# Side-chain requirements of a minibinder for a SUKH-4 immunity protein

The target is a SUKH-4 immunity protein from a toxin-antitoxin system of Actinomycetes. Its binding site consists largely of loops bearing aromatic and charged residues, bordered by strands and acidic helices.

Target sequence: MVDPSSDLPGRIRALGLPDVVGRIAVDGGESVSPALWYRAKSVWPEVAEAAMGAVDEELVPLWACDTTHAFAGRGRYLLLAPEADEPLSVFADFAGLVRDLLTDLYEDQEDDAERERVAHLLLPAEEAEAALVPKER

Starting design, a helical minibinder of 92 residues: MSELEKKLMKYAIILKKLIESVGEQAGLSEEYVSRIKSEIDAAENAAELKPIVHVLLEKIAEVKSERARHRKRVIAETMLRKLEELEAEEKQ

Predicted starting complex, target first:
């Protein structure tokens, strides 16, 4: 198997995701916003590979937090922990994954203006505004 | 390298990343985190890594965020189960 982090920007672009996601995957979220210093680190190939066994589908890693990786899968998005038997979270679309990230930033008390900017970097305006509403606990 | 040694190395990598993350969220010193990573690197088998996971669980409890605490706990408990499986394989 080729390195799972091979050509991540190209693979991410092929999914139709914004180019900034490819930058996060390689350079880390802090390279695009200080609010992302903890919650969206660059992909850790060995740890990402250890998480892929939880599902039987091709996965593209997007970013890391706490050894957990966000992945794009087949028609869905997932948070996968290494060596876990099942996903920690499953989202029907990218906006759902982003809303989860923005909720984390809200609970971390990151700057509201940066959280809003991150939303608009990752999503079209209408989806960004919807994703900024935090999920209930 | 044997399959058992490959598993041990993989788990060690995961644990080192976990202690880095816990250190950031619980405010552990860089010196403390570095020492735990050195202990992980020194472990020669699964039985030697298991006590380190228990230390991680204690430190995870110091993380204030409920969501972060839960996610880290799931990872640590998964690693403990995997190390118990590996320990059993090492004895066969």
């Amino acid at each position: 198997m080729v390195d799972p982090s091979s050509d991540l920007p190209g693979r991410i672009r092929a999914l139709g995701l914004p180019d900034v996601v490819g930058r996060i995957a390689v350079d880390g979220g802090e390279s695009v916003s200080p609010a992302l210093w903890y919650r969206a680190k660059s992909v850790w190939p060995e740890v990402a590979e250890a998480a892929m066994g939880a599902v039987d589908e091709e996965l593209v890693p997007l970013w890391a937090c706490d050894t957990t990786h966000a992945f794009a899968g087949r028609g869905r998005y997932l948070l996968l922990a290494p060596e876990a038997d099942e996903p920690l979270s499953v989202f029907a679309d990218f906006a759902g994954l982003v809303r989860d990230l923005l909720t984390d930033l809200y609970e971390d008390q990151e700057d509201d203006a940066e959280r809003e900017r991150v939303a608009h970097l990752l999503l079209p305006a209408e989806e960004a505004e919807a994703a900024l509403v935090p999920k209930e606990r | 390298m044997s399959e058992l040694e490959k598993k041990l190395m993989k788990y060690a990598i995961i644990l080192k990343k976990l202690i880095e993350s816990v250190g950031e969220q619980a405010g552990l010193s860089e010196e403390y985190v570095s020492r735990i990573k050195s202990e992980i690197d020194a472990a020669e088998n699964a039985a030697e890594l298991k006590p380190i996971v228990h230390v991680l669980l204690e430190k995870i409890a110091e993380v204030k965020s409920e969501r972060a605490r839960h996610r880290k706990r799931v990872i640590a408990e998964t690693m403990l189960r995997k190390l118990e499986e590996l320990e059993a394989e090492e004895k066969q």

All structures and binding outcomes described here are computed predictions, and none comes from an experiment. Each candidate is made from, and compared with, the best design so far, called the parent. Mutations always refer to the binder.

## Helix 1 and the target's loops

Within the binder, the Lys17Met mutation is predicted to decrease affinity for the target. Lys17, on helix 1, lies against the target's Trp44, whereas the candidate cannot be placed reliably. Methionine keeps a long, flexible chain but lacks the charge, which may matter beside an aromatic ring on an acidic target.

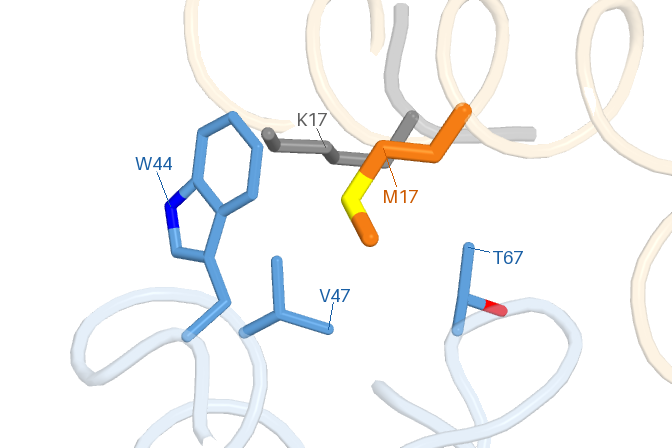
Lys17Met beside target Trp44, Val47 and Thr67, with the old side chain in gray, the new one in orange and target residues in blue. In every panel, a dashed line is a polar contact in that particular model; some don't hold up in repeat predictions, and the text doesn't count them.

Against the target, the Gln25His form is expected to perform on a par with the parent. Both side chains rest on the target's Tyr38, so this helix 1 position appears to accept another polar group of similar size. The parent is retained.

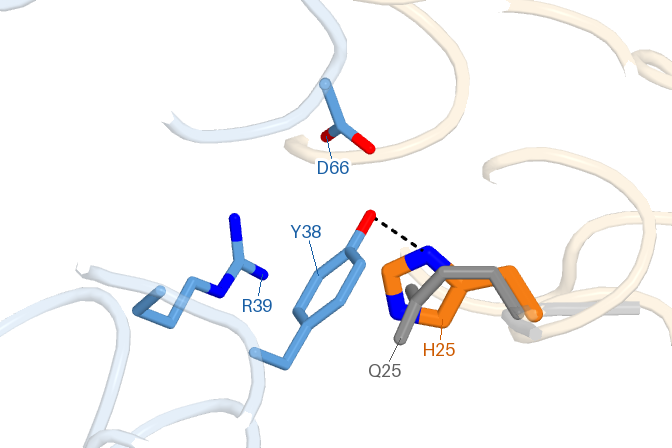
Gln25His with target Tyr38, Arg39 and Asp66.

For Tyr11Ile together with Met79Leu, the prediction is much worse binding. Tyr11 on helix 1 and Met79 on helix 4 both press against the target's loop residue Glu83, and without them no dependable complex emerges. Branched aliphatic side chains may fit this loop poorly, although the pair does not reveal each mutation's share.

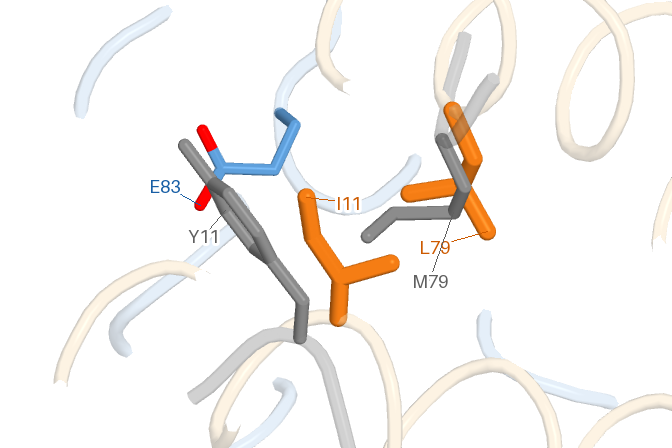
Tyr11Ile and Met79Leu around target Glu83.

The modelled interaction of the Tyr11Thr candidate loses a great deal of strength against the parent. Its position on the target is uncertain even with the binder's Met79 intact. A short threonine probably cannot cover the target's Glu83 as the tyrosine ring does.

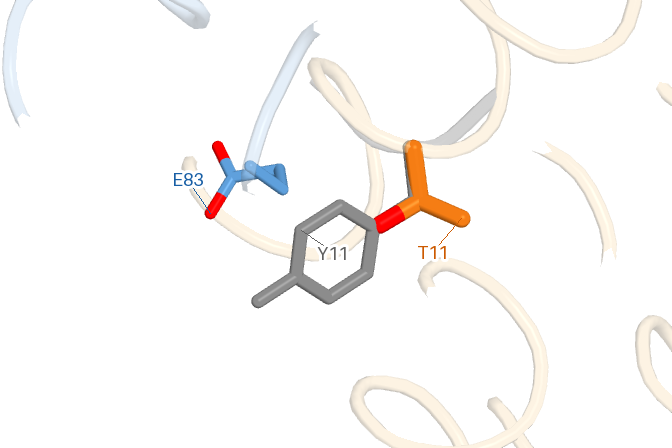
Tyr11Thr near target Glu83, with the candidate laid onto the parent's pose.

## The contact face of helix 4

If Arg71Tyr is introduced, the binder is predicted to become a far looser partner. Arg71 forms salt bridges with the target's Asp100 and Asp104, despite lying near the target's positive Arg39. Tyrosine removes that like-charge pairing but cannot form the bridges, and no convincing binding mode remains. The attraction seems to outweigh the repulsion.

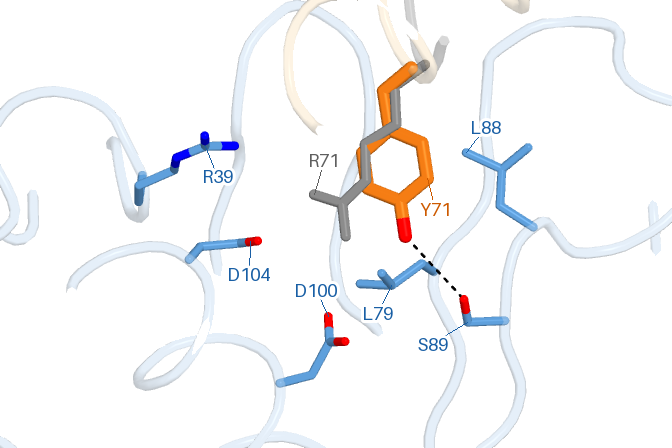
Arg71Tyr among target Arg39, Leu79, Leu88, Asp100 and Asp104.

The computed result for Lys72Tyr is much poorer binding. In the parent, Lys72 donates a hydrogen bond to the target's Tyr38 and lies along the target's Asp66, forming a salt bridge. The candidate has no well-defined placement, plausibly because a rigid, neutral ring cannot serve both partners.

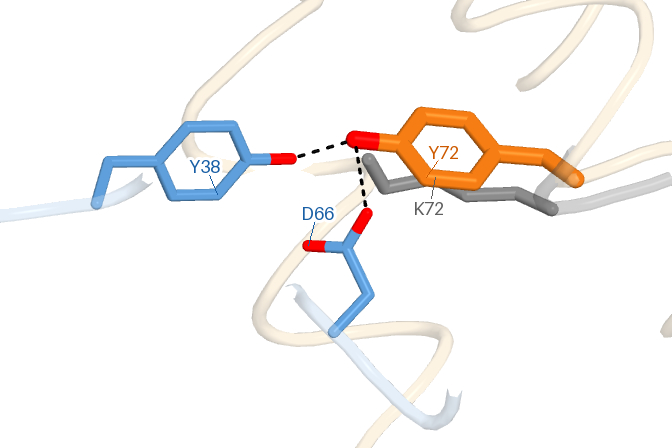
Lys72Tyr with target Tyr38 and Asp66.

The Thr78Ile mutation greatly increases the binder's predicted affinity. Thr78 touches the target's Glu83, while isoleucine extends the packing to the adjacent Ala84, and the binder's Arg71 also settles against target Asp66. Isoleucine keeps threonine's branched shape but offers more nonpolar surface, which likely suits the alanine methyl group and the glutamate's hydrocarbon stem. This candidate becomes the parent.

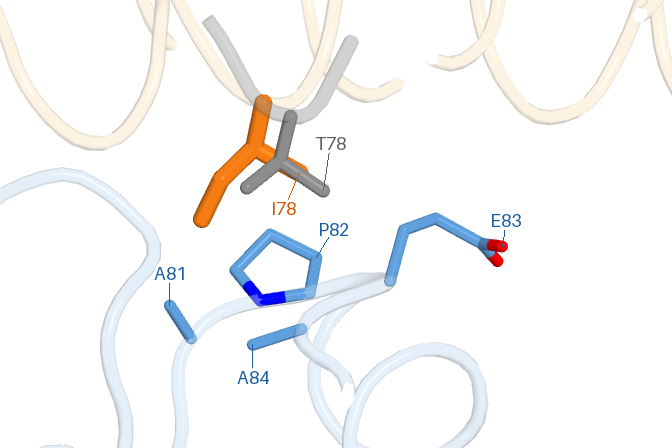
Thr78Ile beside target Ala81, Pro82, Glu83 and Ala84.

## Polar contacts and the supporting helices

The Gln25Asn form is predicted to perform about as well as its parent. Asparagine, though shorter, preserves both the hydrogen bond and the packing with the target's Tyr38, so the extra reach of glutamine appears unnecessary. The parent is unchanged.

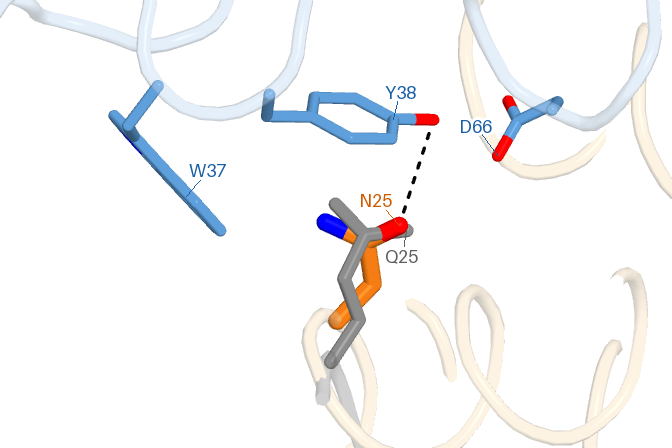
Gln25Asn with target Trp37, Tyr38 and Asp66.

For Pro51Ala, the expectation is essentially no change in binding. Neither residue makes a persistent target contact from this position on helix 3. Alanine generally suits helices better than proline, but no benefit appears here, and the mutation is not kept.

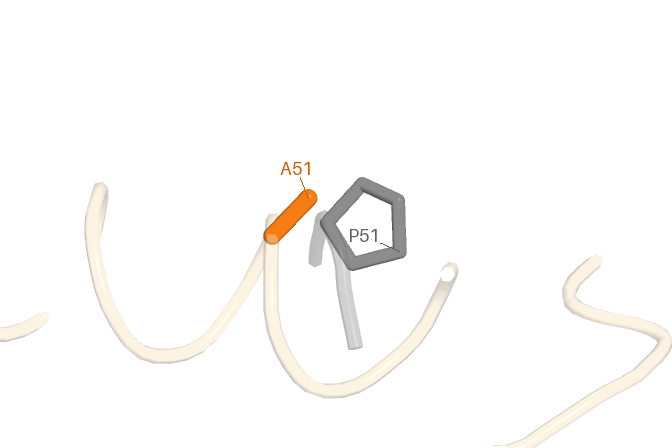
Pro51Ala, with no target residue near enough to be drawn.

The interaction of the candidate combining Arg67Met and Arg71Lys is computed to be far weaker than the parent's. Both helix 4 arginines pair with the target's Asp104, and Arg67 also bridges to target Glu107. After mutation the binder has no trustworthy placement. Methionine removes a charge and lysine replaces a broad guanidinium group with a compact amine, so either or both could be responsible.

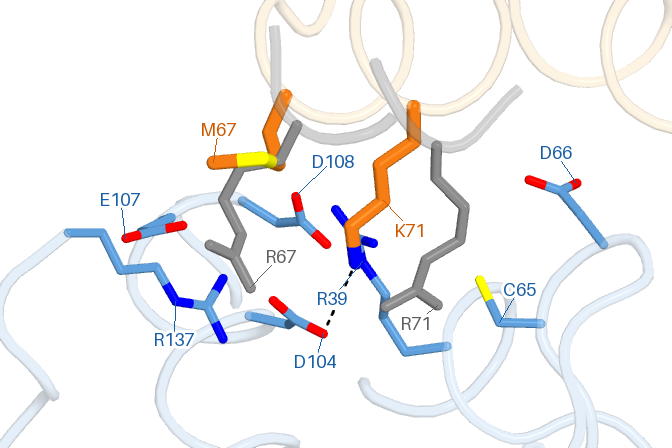
Arg67Met and Arg71Lys with target residues including Arg39, Asp66, Asp104, Glu107 and Arg137.

With Lys37Ala, the target is expected to find the binder a looser partner. Position 37, on helix 2, has no stable contact with the target before or after. The contacts do not explain the loss, although reduced positive charge opposite an acidic target is one possibility.

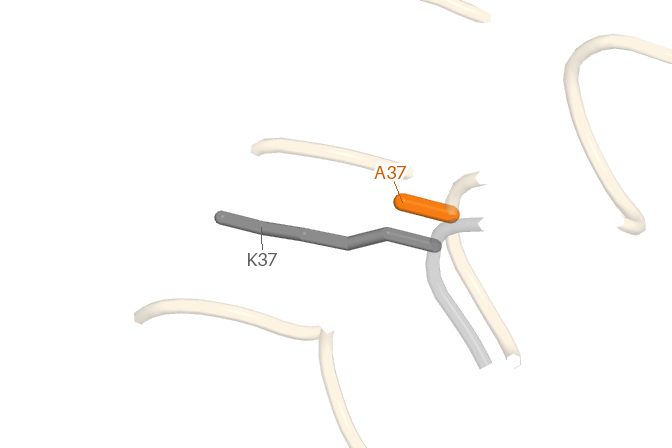
Lys37Ala, with no target residue within drawing range.

The predicted outcome of His54Asn is poorer binding. Neither side chain engages the target consistently from helix 3. Elsewhere, the binder's Arg67 gains a backbone hydrogen bond with target Glu107 and moves away from target Arg39, apparently favorable shifts that leave the result unexplained.

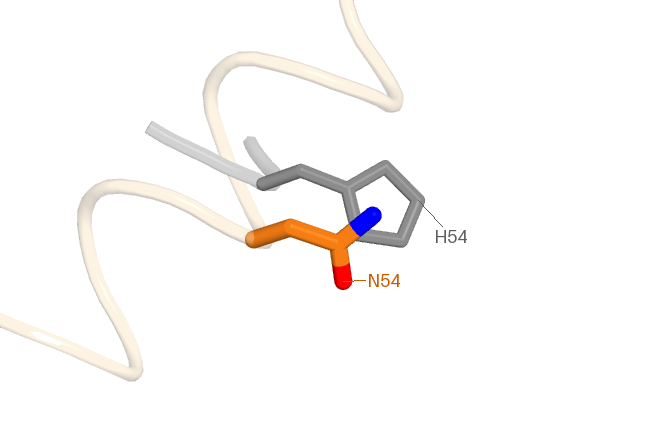
His54Asn, with no target residue close enough to show.

## Packing around the target's Trp44, Thr67 and Glu83

The Lys17Phe mutation sharply decreases predicted affinity. Phenylalanine keeps the contact with the target's Trp44 and adds others with its Val47 and Thr67, so more packing does not ensure a better design. Since methionine also fares worse here, the likeliest inference is that lysine's charged tip is worth more than added nonpolar surface.

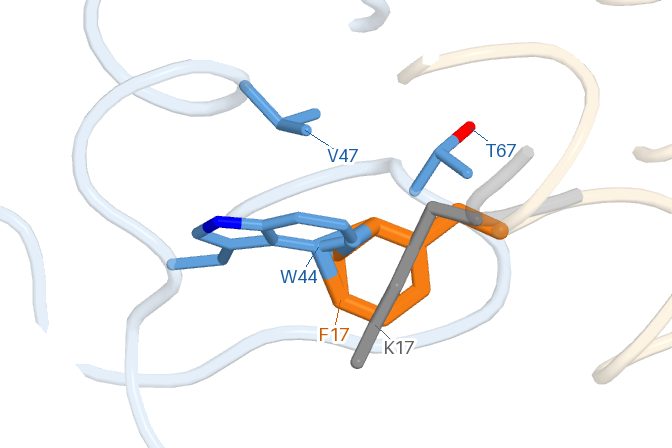
Lys17Phe beside target Trp44, Val47 and Thr67.

The form carrying Lys10Asn and Arg71Met is modelled to perform far worse than the parent. Lys10 on helix 1 touches target Ala50 and pairs with target Glu83, while Arg71 on helix 4 touches target Asp66 and pairs with target Asp104. Neutral replacements can make neither salt bridge, and the complex becomes ill defined. The result agrees with Arg71Tyr but does not isolate the role of Lys10.

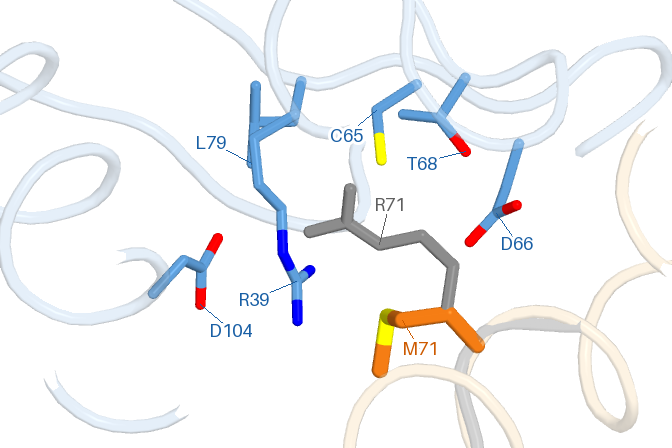
Arg71Met near target Arg39, Asp66 and Asp104, with the candidate superimposed on the parent's pose.

For Tyr11Met, the prediction is much weaker binding. Methionine only grazes the target's Glu83, and the binder's Lys10 loses its salt bridge to that residue. A new bridge from binder Lys82 to target Asp85 does not make up the difference. Together with Tyr11Thr, this suggests that the broad tyrosine ring supports Glu83 in a way that neither a short nor a flexible side chain reproduces.

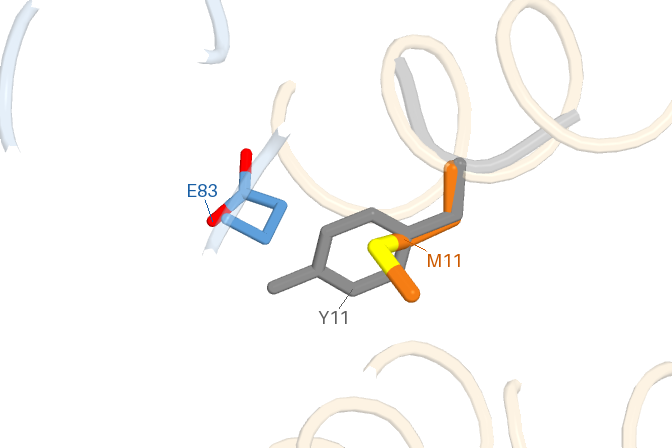
Tyr11Met beside target Glu83.

With Ile14Phe and Lys17Met together, the computed interaction loses much of its strength. Phe14 still meets the target's Pro82, and Met17 reaches beyond target Trp44 to Val47 and Thr67. However, the salt bridge from binder Glu24 to target Lys41 disappears, as does the packing of binder Arg71 against target Asp66. Lys17Met was already unfavorable in the starting design, and extra bulk at position 14 may compound it.

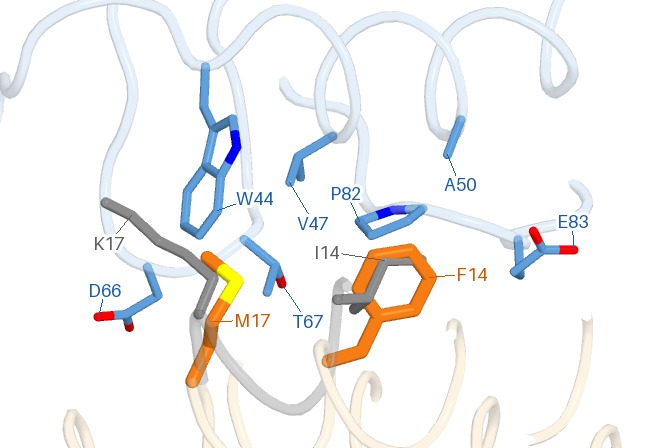
Ile14Phe and Lys17Met with target residues including Trp44, Val47, Thr67 and Pro82.

Introducing Glu24Asp and Lys82Arg is predicted to make the binder a looser partner. On helix 1, Asp24 keeps the salt bridge to target Lys41 and adds contact with target Trp37. On helix 4, where lysine simply rested against target Glu83, Arg82 also hydrogen bonds to that residue's backbone and forms salt bridges with it and target Asp85. These gains do not account for the decline, which cannot be assigned to either mutation.

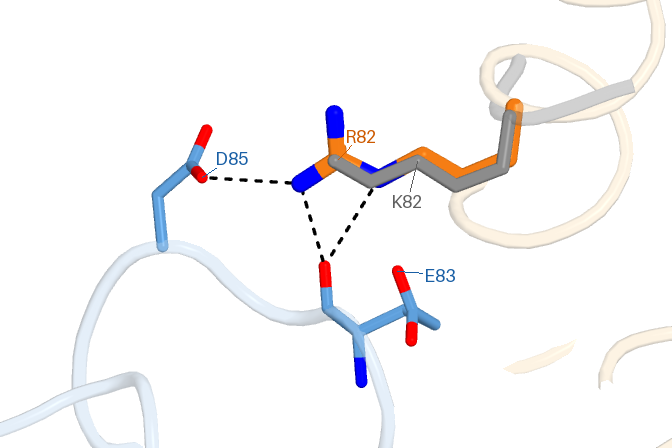
Lys82Arg with target Glu83 and Asp85.

The computed result for Gln25Asn with Ile75Thr is improved binding. Asn25 stays against the target's Tyr38, though without the hydrogen bond. On helix 4, Ile75 lay against the target's charged Asp66, whereas Thr75 hydrogen bonds to the neighboring Thr67. The binder's Lys17 and Leu18 also gain contacts with target Val47 and Thr67, respectively. Because Gln25Asn alone was neutral in the same parent, the gain probably comes from Ile75Thr, whose small hydroxyl-bearing side chain would suit this polar loop. Both mutations pass into the new parent.

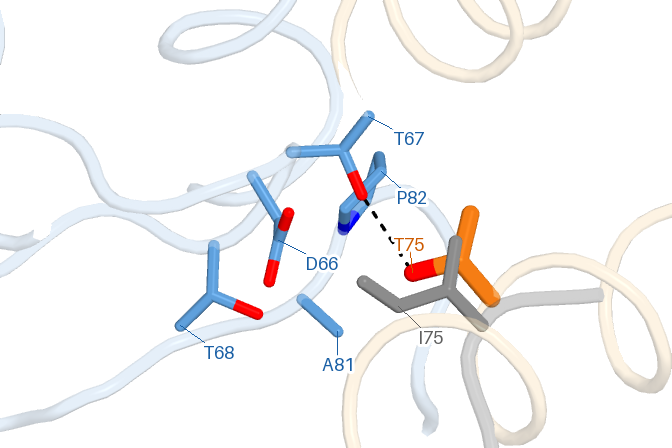
Ile75Thr among target Asp66, Thr67, Thr68, Ala81 and Pro82.

The Ile14Trp mutation is predicted to decrease affinity greatly. Tryptophan retains isoleucine's contact with the target's Pro82 and also reaches target Thr67, but the binder sits differently on the site. A large ring probably does not fit the parent's arrangement, a reading compatible with the candidate containing Ile14Phe.

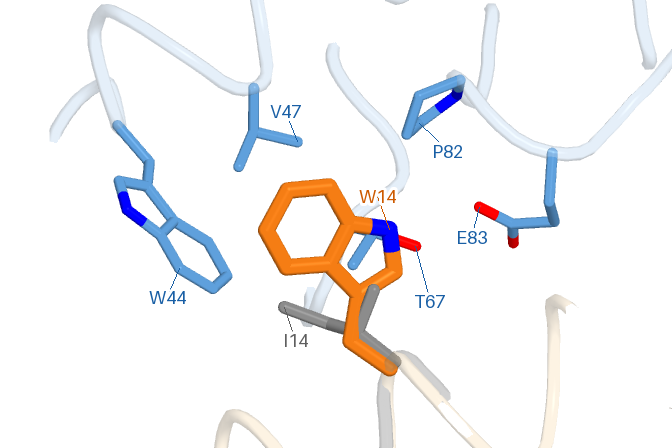
Ile14Trp with target Trp44, Val47, Thr67, Pro82 and Glu83, the parent binder being laid onto the new pose.

## The interface as a whole

The best design carries Gln25Asn, Ile75Thr and Thr78Ile. It is predicted to bind far better than the starting design, and its interface is modelled with confidence.

Final sequence: MSELEKKLMKYAIILKKLIESVGENAGLSEEYVSRIKSEIDAAENAAELKPIVHVLLEKIAEVKSERARHRKRVTAEIMLRKLEELEAEEKQ

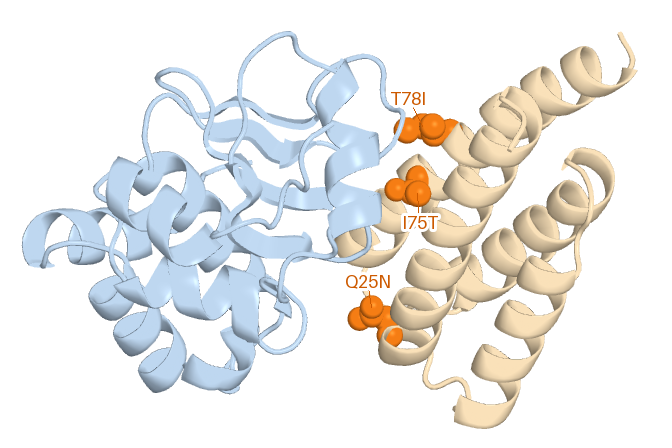
The final complex, with the target in pale blue, the binder in pale orange and side chains that differ from the start as orange spheres.

The predictions favor a binder whose helices 1 and 4 combine positive charge with closely fitted packing. On helix 4, Arg67 and Arg71 face the target's acidic patch at Asp104 and Glu107, and Lys72 engages target Asp66 and Tyr38. Further along, a small hydrogen-bonding residue is favored at position 75, opposite target Thr67, and a branched nonpolar one at position 78, over target Glu83 and Ala84. On helix 1, the preferences are tyrosine at 11 against target Glu83, a compact aliphatic residue at 14 against target Pro82, and lysine at 17 along target Trp44. The binder's Lys10 and Glu24 supply further salt bridges, although neither was varied alone, and position 25 tolerates glutamine, histidine or asparagine.

The predictions disfavor neutral replacements for the binder's Lys17, Arg71 or Lys72, loss of the ring at position 11, and bulky aromatics at 14 or 17. They also favor keeping Lys37 and His54, although these make no lasting contact with the target. Additional contacts alone are a poor guide on this surface, since several candidates gain them and are nevertheless predicted to bind less well.